Minibinder design against a transposase IS200-like protein

The target is a transposase IS200-like domain-containing protein from the PVC group of bacteria. The site consists largely of loops, where hydrophobic side chains lie among acidic and other polar ones.

Target sequence: MNRETLPQRKKLPHEIPPWVQLGTRHFITINCEKRDADILCREPTATALLESATFYEQIGRWYMWLMMIMPDHLHFIATFDLQRGVRPIVRAWKSYQAAKLSINWQSDFFEHRLRNDKEYEEKTHYVRMNPVRKGLVQTTEEWPFVMDRIRMIEQT

Starting minibinder, 63 residues: MKEFEINGYTVEVLGKLSPFTSPAAAIFKDGKLKAVHKLKTPPSKVENPEYRKVFEKVKEKLQ

This is the structural model for those sequences.
């Protein structure tokens, strides 16, 4: 019963689907083949990537918690449709972006399961700070190449 | 897409990419992204003096 300082945060108009509540979160890193160049953080590429991530959510491939687009790589945290599997879904998404946006990805990607809320919160903080650590922005709120479900909900 | 050349930097003006982000200026040199600042940020809050001068001129050109 830890309700002594509870903020009134009833700002989730969309129910989180049961399969997401029962699923696990995975941290994904996808790198461009060419490093040290700005491939992703330009229009229309950045917008198209974020719209495609939204589309994959609409068709039930994943539930996106956080997608952070950096100039030569991206990170995201999502809960996946486990019947299809994490790696086939990410591979298909990469292939589609490569064809549509002419992005040359590295052939593999990094995947790591987040075991609990603490690991999720720690990884979320790490990902959010990436542009600040790279010296590209002074605060995390300045970075525009991002979809952050929790921050979006909290700010509405 | 609006693009400016200022003091040897290329500046791209970005529209709103998500519901909680704002239009921003992305500052490039030699094809590499160097800094991003929201257009509503006062120039005095831009810590790097070189980027502050660039940012001031971008805001003037957008008015």
């Amino acid at each position: 019963m830890n309700r002594e300082t509870l903020p009134q945060r009833k700002k989730l108009p969309h129910e989180i689907p049961p399969w997401v509540q029962l699923g696990t979160r995975h941290f994904i890193t996808i790198n461009c083949e060419k490093r040290d160049a700005d491939i992703l953080c330009r229009e229309p590429t950045a917008t198209a990537l974020l719209e495609s991530a939204t589309f994959y959510e609409q068709i039930g491939r994943w539930y996106m918690w956080l997608m952070m687009i950096m100039p030569d790589h991206l990170h995201f945290i999502a809960t996946f449709d486990l019947q299809r599997g994490v790696r086939p879904i990410v591979r298909a998404w990469k292939s589609y972006q490569a064809a549509k946006l002419s992005i040359n990805w590295q052939s593999d990607f990094f995947e790591h399961r987040l075991r609990n809320d603490k690991e999720y919160e720690e990884k979320t903080h790490y990902v959010r700070m990436n542009p600040v650590r790279k010296g590209l922005v002074q605060t995390t709120e300045e970075w525009p190449f991002v979809m952050d479900r929790i921050r979006m909900i909290e700010q509405t | 897409m609006k693009e400016f050349e200022i003091n040897g930097y290329t500046v791209e003006v970005l529209g709103k990419l998500s519901p909680f982000t704002s239009p921003a200026a992305a500052i490039f040199k030699d094809g590499k992204l160097k800094a991003v600042h929201k257009l509503k940020t006062p120039p005095s809050k831009v810590e790097n003096p070189e980027y502050r001068k660039v940012f001031e001129k971008v805001k003037e050109k957008l008015q």

All structures and binding outcomes described here are computed, not measured.

In the starting design, binder strand 4 lies along the target, with V36 forming a backbone hydrogen bond to target L136. Binder L14, L17, T21, L33 and V36 together cover target P71, L136, W143, P144 and F145. Each trial modifies the reference, meaning the best design so far, and is compared with it.

Trial 1. L14W+V36Y+E47T alters three binder contacts: L14 in strand 2 rests on target F145, V36 on target W143 and P144, and the backbone of loop residue E47 hydrogen-bonds to target Q138. In silico, the variant's affinity declines relative to the reference. It cannot be placed reliably on the target. The larger rings may crowd the hydrophobic patch, but no single change can be blamed.

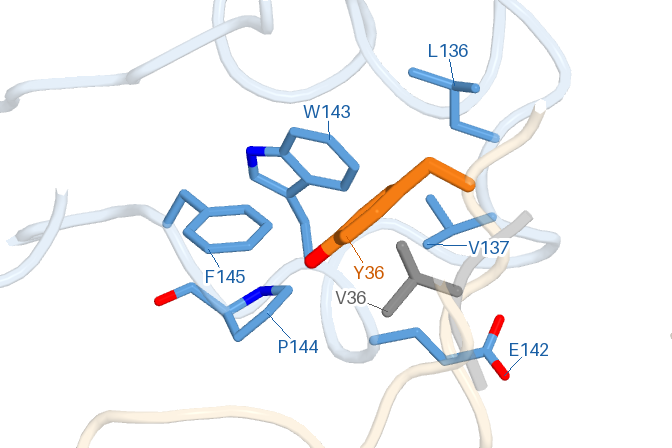
V36Y overlaid on the reference pose near target L136, W143 and P144, with the old side chain gray, the new one orange and target residues blue. The close-ups each come from a single predicted structure, whose polar contacts are dashed; the discussion ignores those that don't recur across predictions.

Trial 2. L33Y+H37Y+V46H replaces binder L33, which sits against target P71, L136 and W143, and its strand 4 neighbor H37, which hydrogen-bonds to target E142. Binder loop residue V46 only grazes target Q138. If these changes are made, the binder is predicted to bind worse. No dependable pose emerges; one possibility is that tyrosine is too large or polar for the leucine's niche.

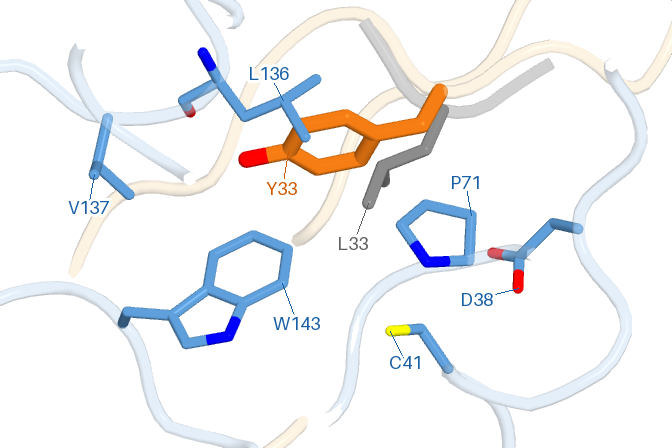
L33Y overlaid on the reference pose near target P71, L136 and W143.

Trial 3. K32N+L33K+E47Q changes binder L33 and E47 again, along with K32, which brushes target D36 from strand 4. The combination is predicted to hurt binding. The binder's placement is uncertain, and the cost of burying a charged lysine among hydrophobic residues is a plausible cause.

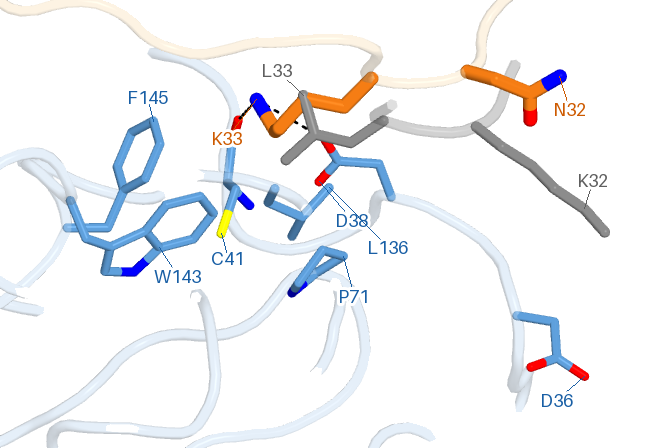
L33K and K32N with target D36, D38, P71, L136 and W143.

Trial 4. P49E replaces a proline in binder helix 1 that has no lasting contact with the target. After this change, the binder is expected to hold on more loosely than the reference does. There is no reliable pose, and contacts do not explain the loss.

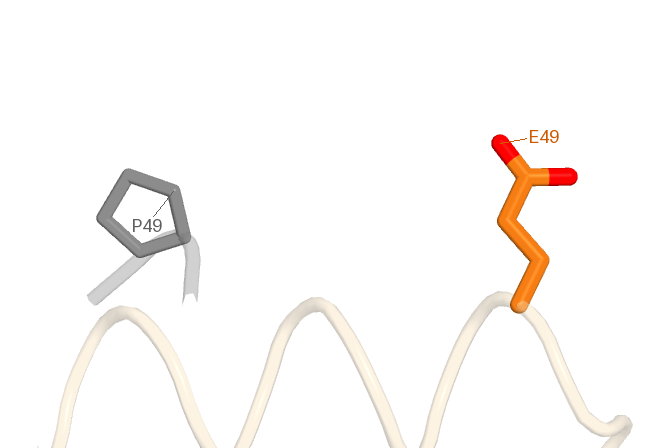
P49E overlaid on the reference pose, with no target residue close enough to draw.

Trial 5. E12Q swaps an acid for an amide in binder strand 2, where E12 only just reaches target R42. For predicted binding, the change is highly beneficial, and it is carried into a new reference. Binder Q12 lies against target E43 and hydrogen-bonds to its backbone. Binder L14 gains contact with target P144, binder F28 with target R42, and binder S18 bonds to the backbone of target V146, while binder K38 loses its bond to target E141. Glutamine probably suits this spot because it removes a negative charge beside a glutamate and can donate a hydrogen bond.

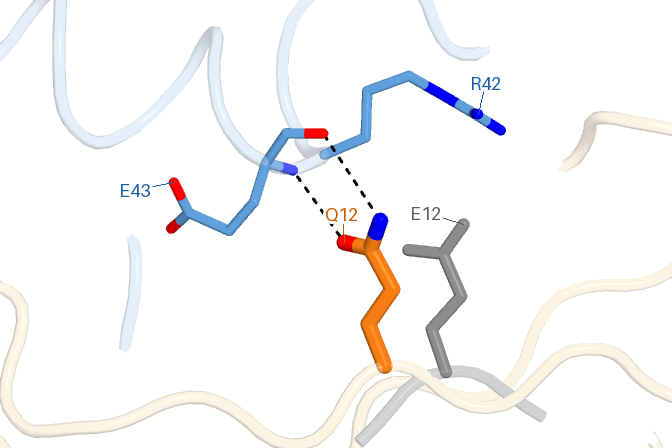
E12Q with target R42 and E43.

Trial 6. P19F+K34M+A35I replaces binder loop residue P19, which rests on target M152, and strand 4 residues K34 and A35, which skim target L136. As a result, predicted affinity holds, and the changes are not kept. Binder F19 still meets target M152, and binder I35 settles against target L136. These contacts and others gained elsewhere bring no evident net benefit.

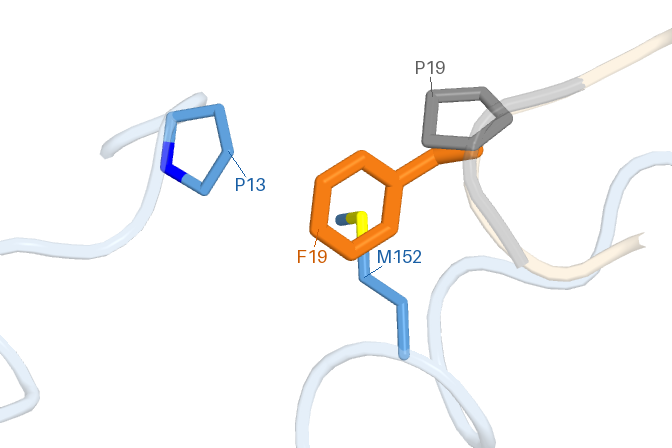
P19F with target P13 and M152.

Trial 7. K34R keeps the positive charge of a binder residue that lightly touches target G135 and L136. In silico, affinity falls below that of the reference. Arginine makes the same faint contacts, so they do not account for the decline.

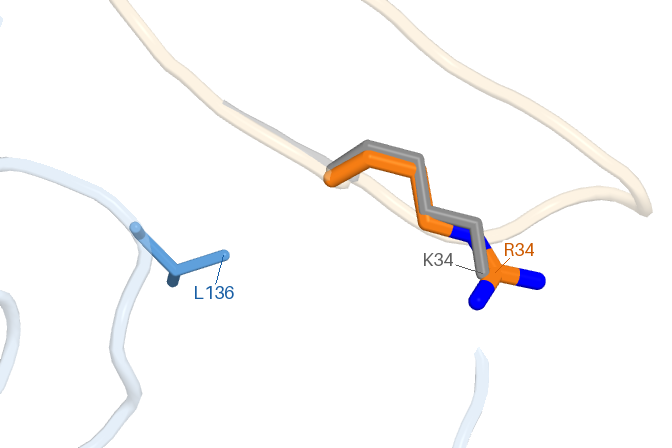
K34R beside target L136.

Trial 8. K34P puts proline at the same lightly contacting position. If it is made, the binder is predicted to bind far worse. The complex has no trustworthy pose. Proline lacks a backbone amide hydrogen and restricts the chain, so it may distort the strand that carries binder L33 and V36.

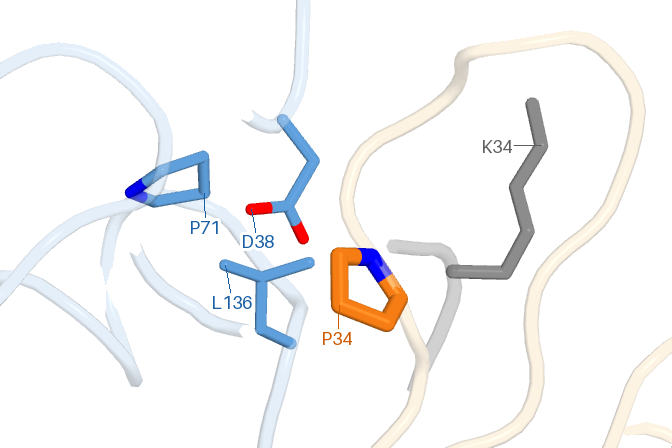
K34P overlaid on the reference pose near target D38, P71 and L136.

Trial 9. Q12A+P19I+E47M changes the binder residues that meet target E43, M152 and Q138, respectively. The set is predicted to hurt binding severely. No clear placement results. Alanine cannot make the glutamine's side-chain hydrogen bond, which likely contributes, although the two loop changes may matter too.

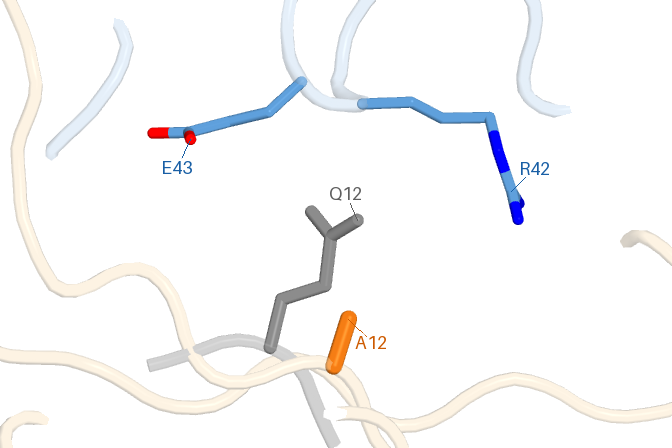
Q12A with target R42 and E43.

Trial 10. K34R+K38D+V46I reverses the charge of binder K38, which leans on target E142 from strand 4, and alters two marginal contacts. Afterward, the modelled binder holds on far more loosely than the reference does. The new aspartate still lies against target E142, but binder L14 loses target P144, and binder S18 and P19 lose their respective bond to target V146 and contact with target M152. Repulsion from target E141 and E142 is plausible, though K34R alone is already unfavorable in this reference.

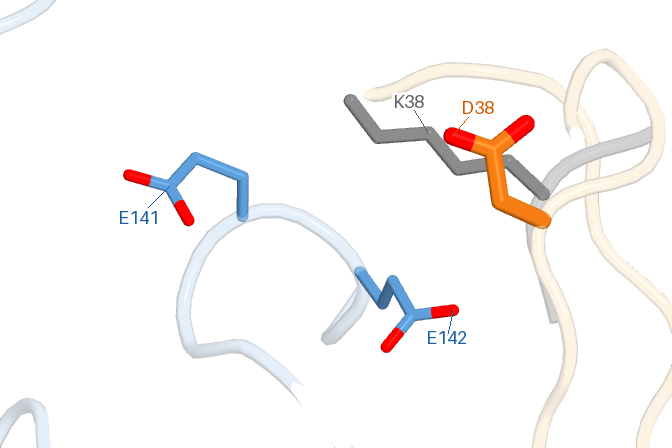
K38D with target E141 and E142.

Trial 11. K34S shortens the binder side chain near target G135 and L136 and removes its charge. For computed binding, this is detrimental. Serine grazes the same residues, again leaving the result unexplained.

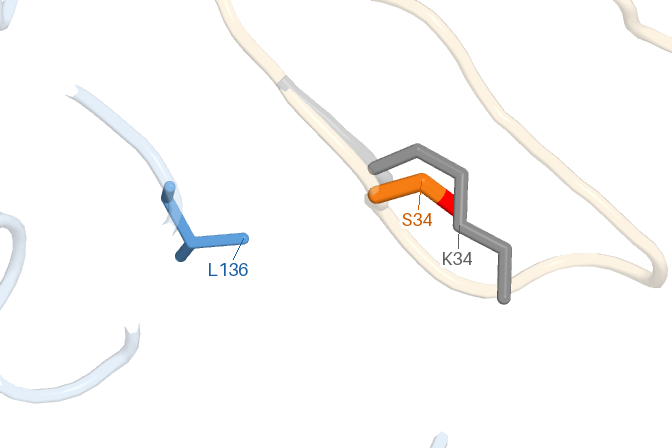
K34S beside target L136.

Trial 12. S18T+F20Y+A24S alters a binder loop and strand 3. Binder S18 hydrogen-bonds to the backbone of target V146, binder F20 lies on target V146, D148, M152 and Q155, and binder A24 brushes target P144. As a result of the changes, predicted affinity increases, and all three enter the reference. Binder Y20 contacts target M147, D148, R151, M152 and Q155, bonding through its hydroxyl to the backbone of target D148 and through its own backbone to target R151. Binder T18 loses the serine's bond and, like binder S24, touches the target only faintly. Tyrosine's pairing of a ring with a hydrogen bond is the likeliest source of the gain, but it is not tested alone.

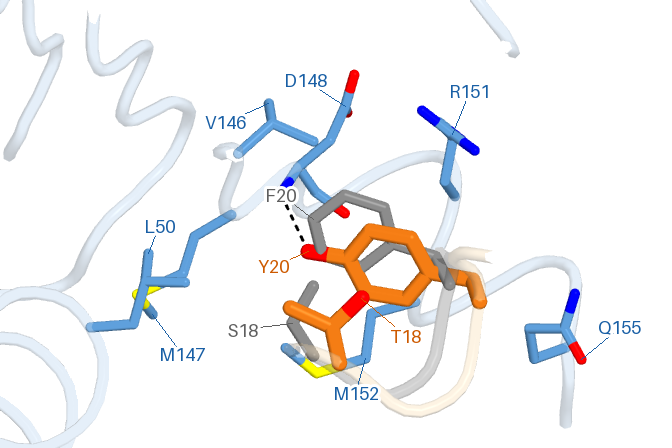
F20Y and S18T with target V146, M147, D148, R151, M152 and Q155.

Trial 13. L17Y+S24I+G31Q enlarges three binder residues. Loop residue L17 rests on target L50 and F145, S24 skims target E142 and P144, and G31, in another loop, shares a backbone hydrogen bond with target D38. In silico, affinity drops far below that of the reference. The pose is unresolved. The larger side chains may not fit, or the loop may need glycine's flexibility.

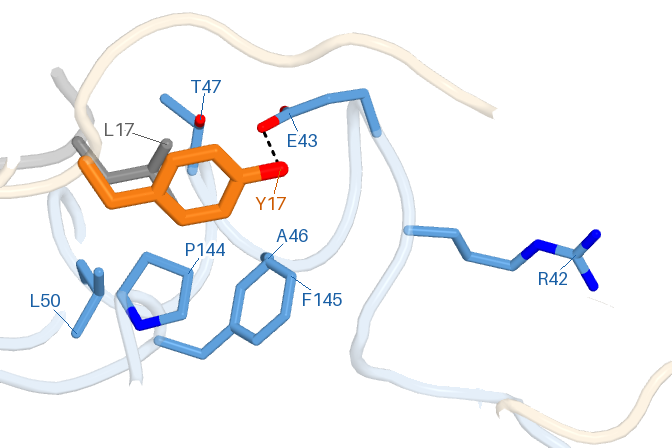
L17Y with target T47, L50, P144 and F145.

Trial 14. F28W enlarges a ring in binder strand 3 that lies against target D38 and R42. With this change, the binder is predicted to bind about equally well, and the reference keeps F28. Tryptophan also reaches target C41, and binder L33 gains a backbone bond to target D38, but binder Q12 and G31 lose their hydrogen bonds to the target. Gains and losses appear to cancel.

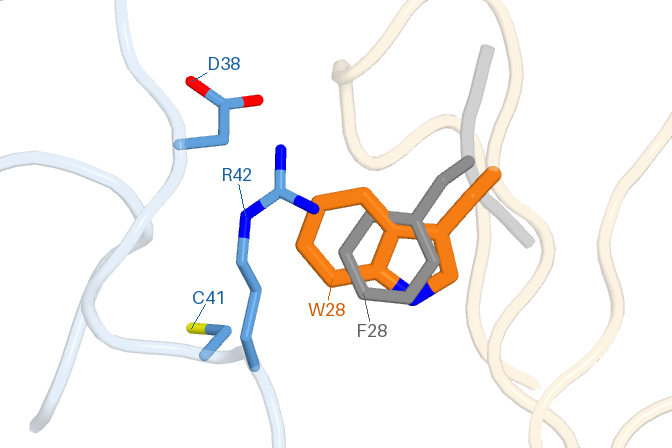
F28W with target D38, C41 and R42.

Trial 15. L17A+L33N+E47T removes two binder leucines, one on target L50 and F145 and the other on target D38, P71, L136 and W143, and alters the loop beside target Q138. The combination is predicted to hurt binding greatly. The binder finds no dependable position, probably because much of its hydrophobic contact surface is gone.

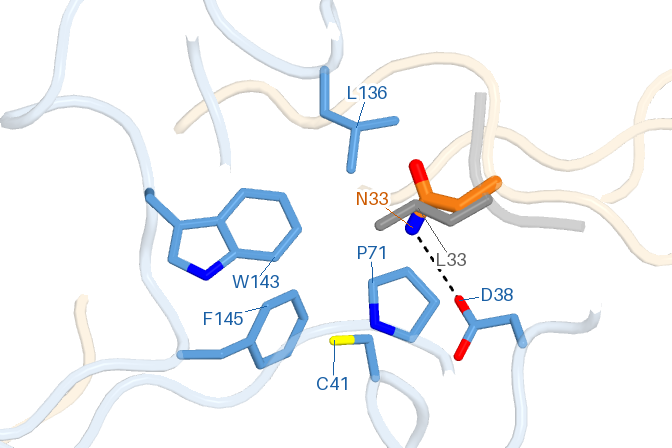
L33N with target D38, P71, L136 and W143.

Trial 16. L14K+L17F+T18S replaces binder L14, which covers target E43, P144 and F145, and binder L17, on target L50 and F145, while restoring serine near target V146. After these changes, the binder is expected to hold on much more loosely than the reference does. Binder K14 forms a salt bridge with target E43 and a hydrogen bond with target T47, but leaves the hydrophobic patch. Binder F17 and S18 make no lasting contact, and binder Y20 loses its bond to target D148. The new polar contacts seem a poor substitute for the lost packing.

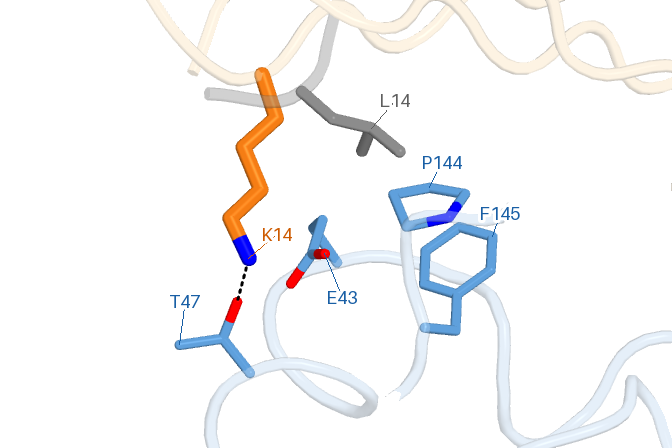
L14K with target E43, T47, P144 and F145.

Trial 17. K34R is repeated in the current reference, where binder K34 still grazes target G135 and L136. For predicted binding, it is neutral, and it is not kept. Arginine's contacts remain faint, while binder L17 gains target P144. The difference from trial 7 suggests that the effect depends on the rest of the design.

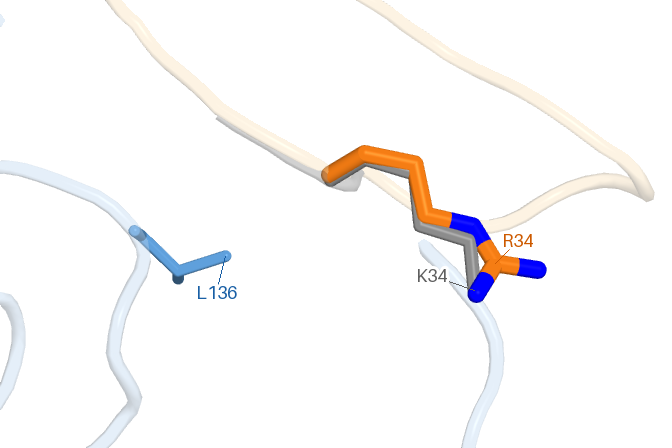
K34R beside target L136.

Trial 18. Q12V+L17Y+H37Y replaces binder Q12, on target R42 and E43, binder L17, on target L50 and F145, and binder H37, now only brushing target Q138 and E142. As a result, computed affinity decreases sharply. No reliable pose remains. Valine's lack of a hydrogen-bonding side chain and tyrosine's bulk at position 17 may both contribute.

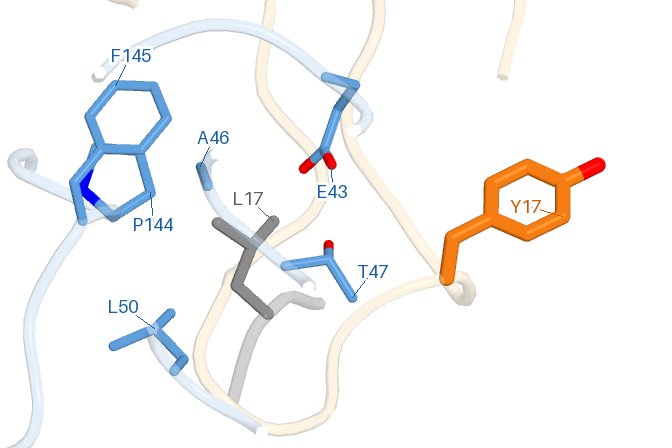
L17Y overlaid on the reference pose near target T47, L50 and F145.

Trial 19. Q12E+L17F+H37Q changes the same binder positions, returning an acid to the one that bonds to the backbone of target E43. In silico, affinity declines steeply relative to the reference. Binder E12 forms a salt bridge with target R42, and binder F17 contacts target E43, A46, T47, P144 and F145. Binder Q37 has no steady partner, however, and binder Y20 loses its bonds to target D148 and R151. Both variants containing L17F disturb Y20, which suggests that the larger ring shifts their shared loop.

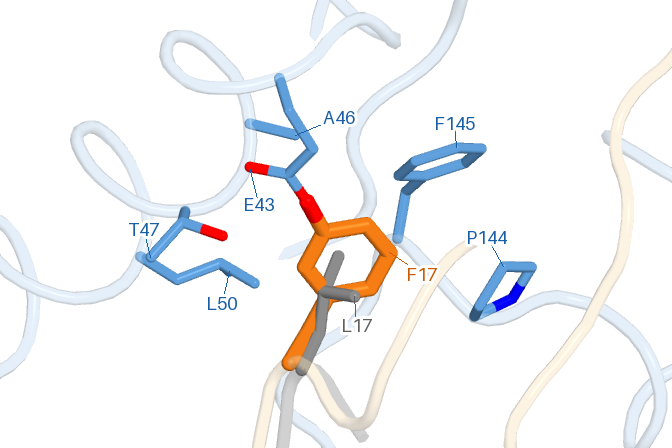
L17F with target E43, A46, T47, P144 and F145.

The best design overall comes from trial 12. It carries E12Q+S18T+F20Y+A24S, has a confidently modelled interface, and is predicted to bind far better than the starting design.

Final sequence: MKEFEINGYTVQVLGKLTPYTSPSAAIFKDGKLKAVHKLKTPPSKVENPEYRKVFEKVKEKLQ

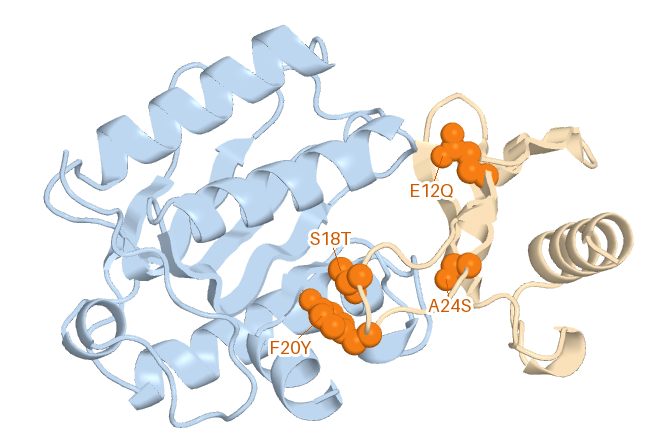
The final complex, with the target pale blue, the binder pale orange and side chains that differ from the start as orange spheres.

The predictions favor a hydrophobic center of moderately sized side chains: binder L14 and L17 on target F145 and its surroundings, and binder L33 and V36 around target L136 and W143. Backbone hydrogen bonds from binder G31, V36, K45 and E47 accompany this packing. Around the center, the favored binder residues are a neutral amide at position 12 beside target E43, phenylalanine or tryptophan at 28, and tyrosine at 20 (tested together with T18 and S24), reaching the backbone of target D148.

The predictions disfavor variants that put aromatic, charged or much smaller residues in that center, or an acid at binder position 12 or 38, although most of this evidence comes from combined changes. New salt bridges do not rescue variants that lose other contacts. Binder K34 and P49 are best retained despite touching little or nothing, and proline at position 34 is especially to be avoided.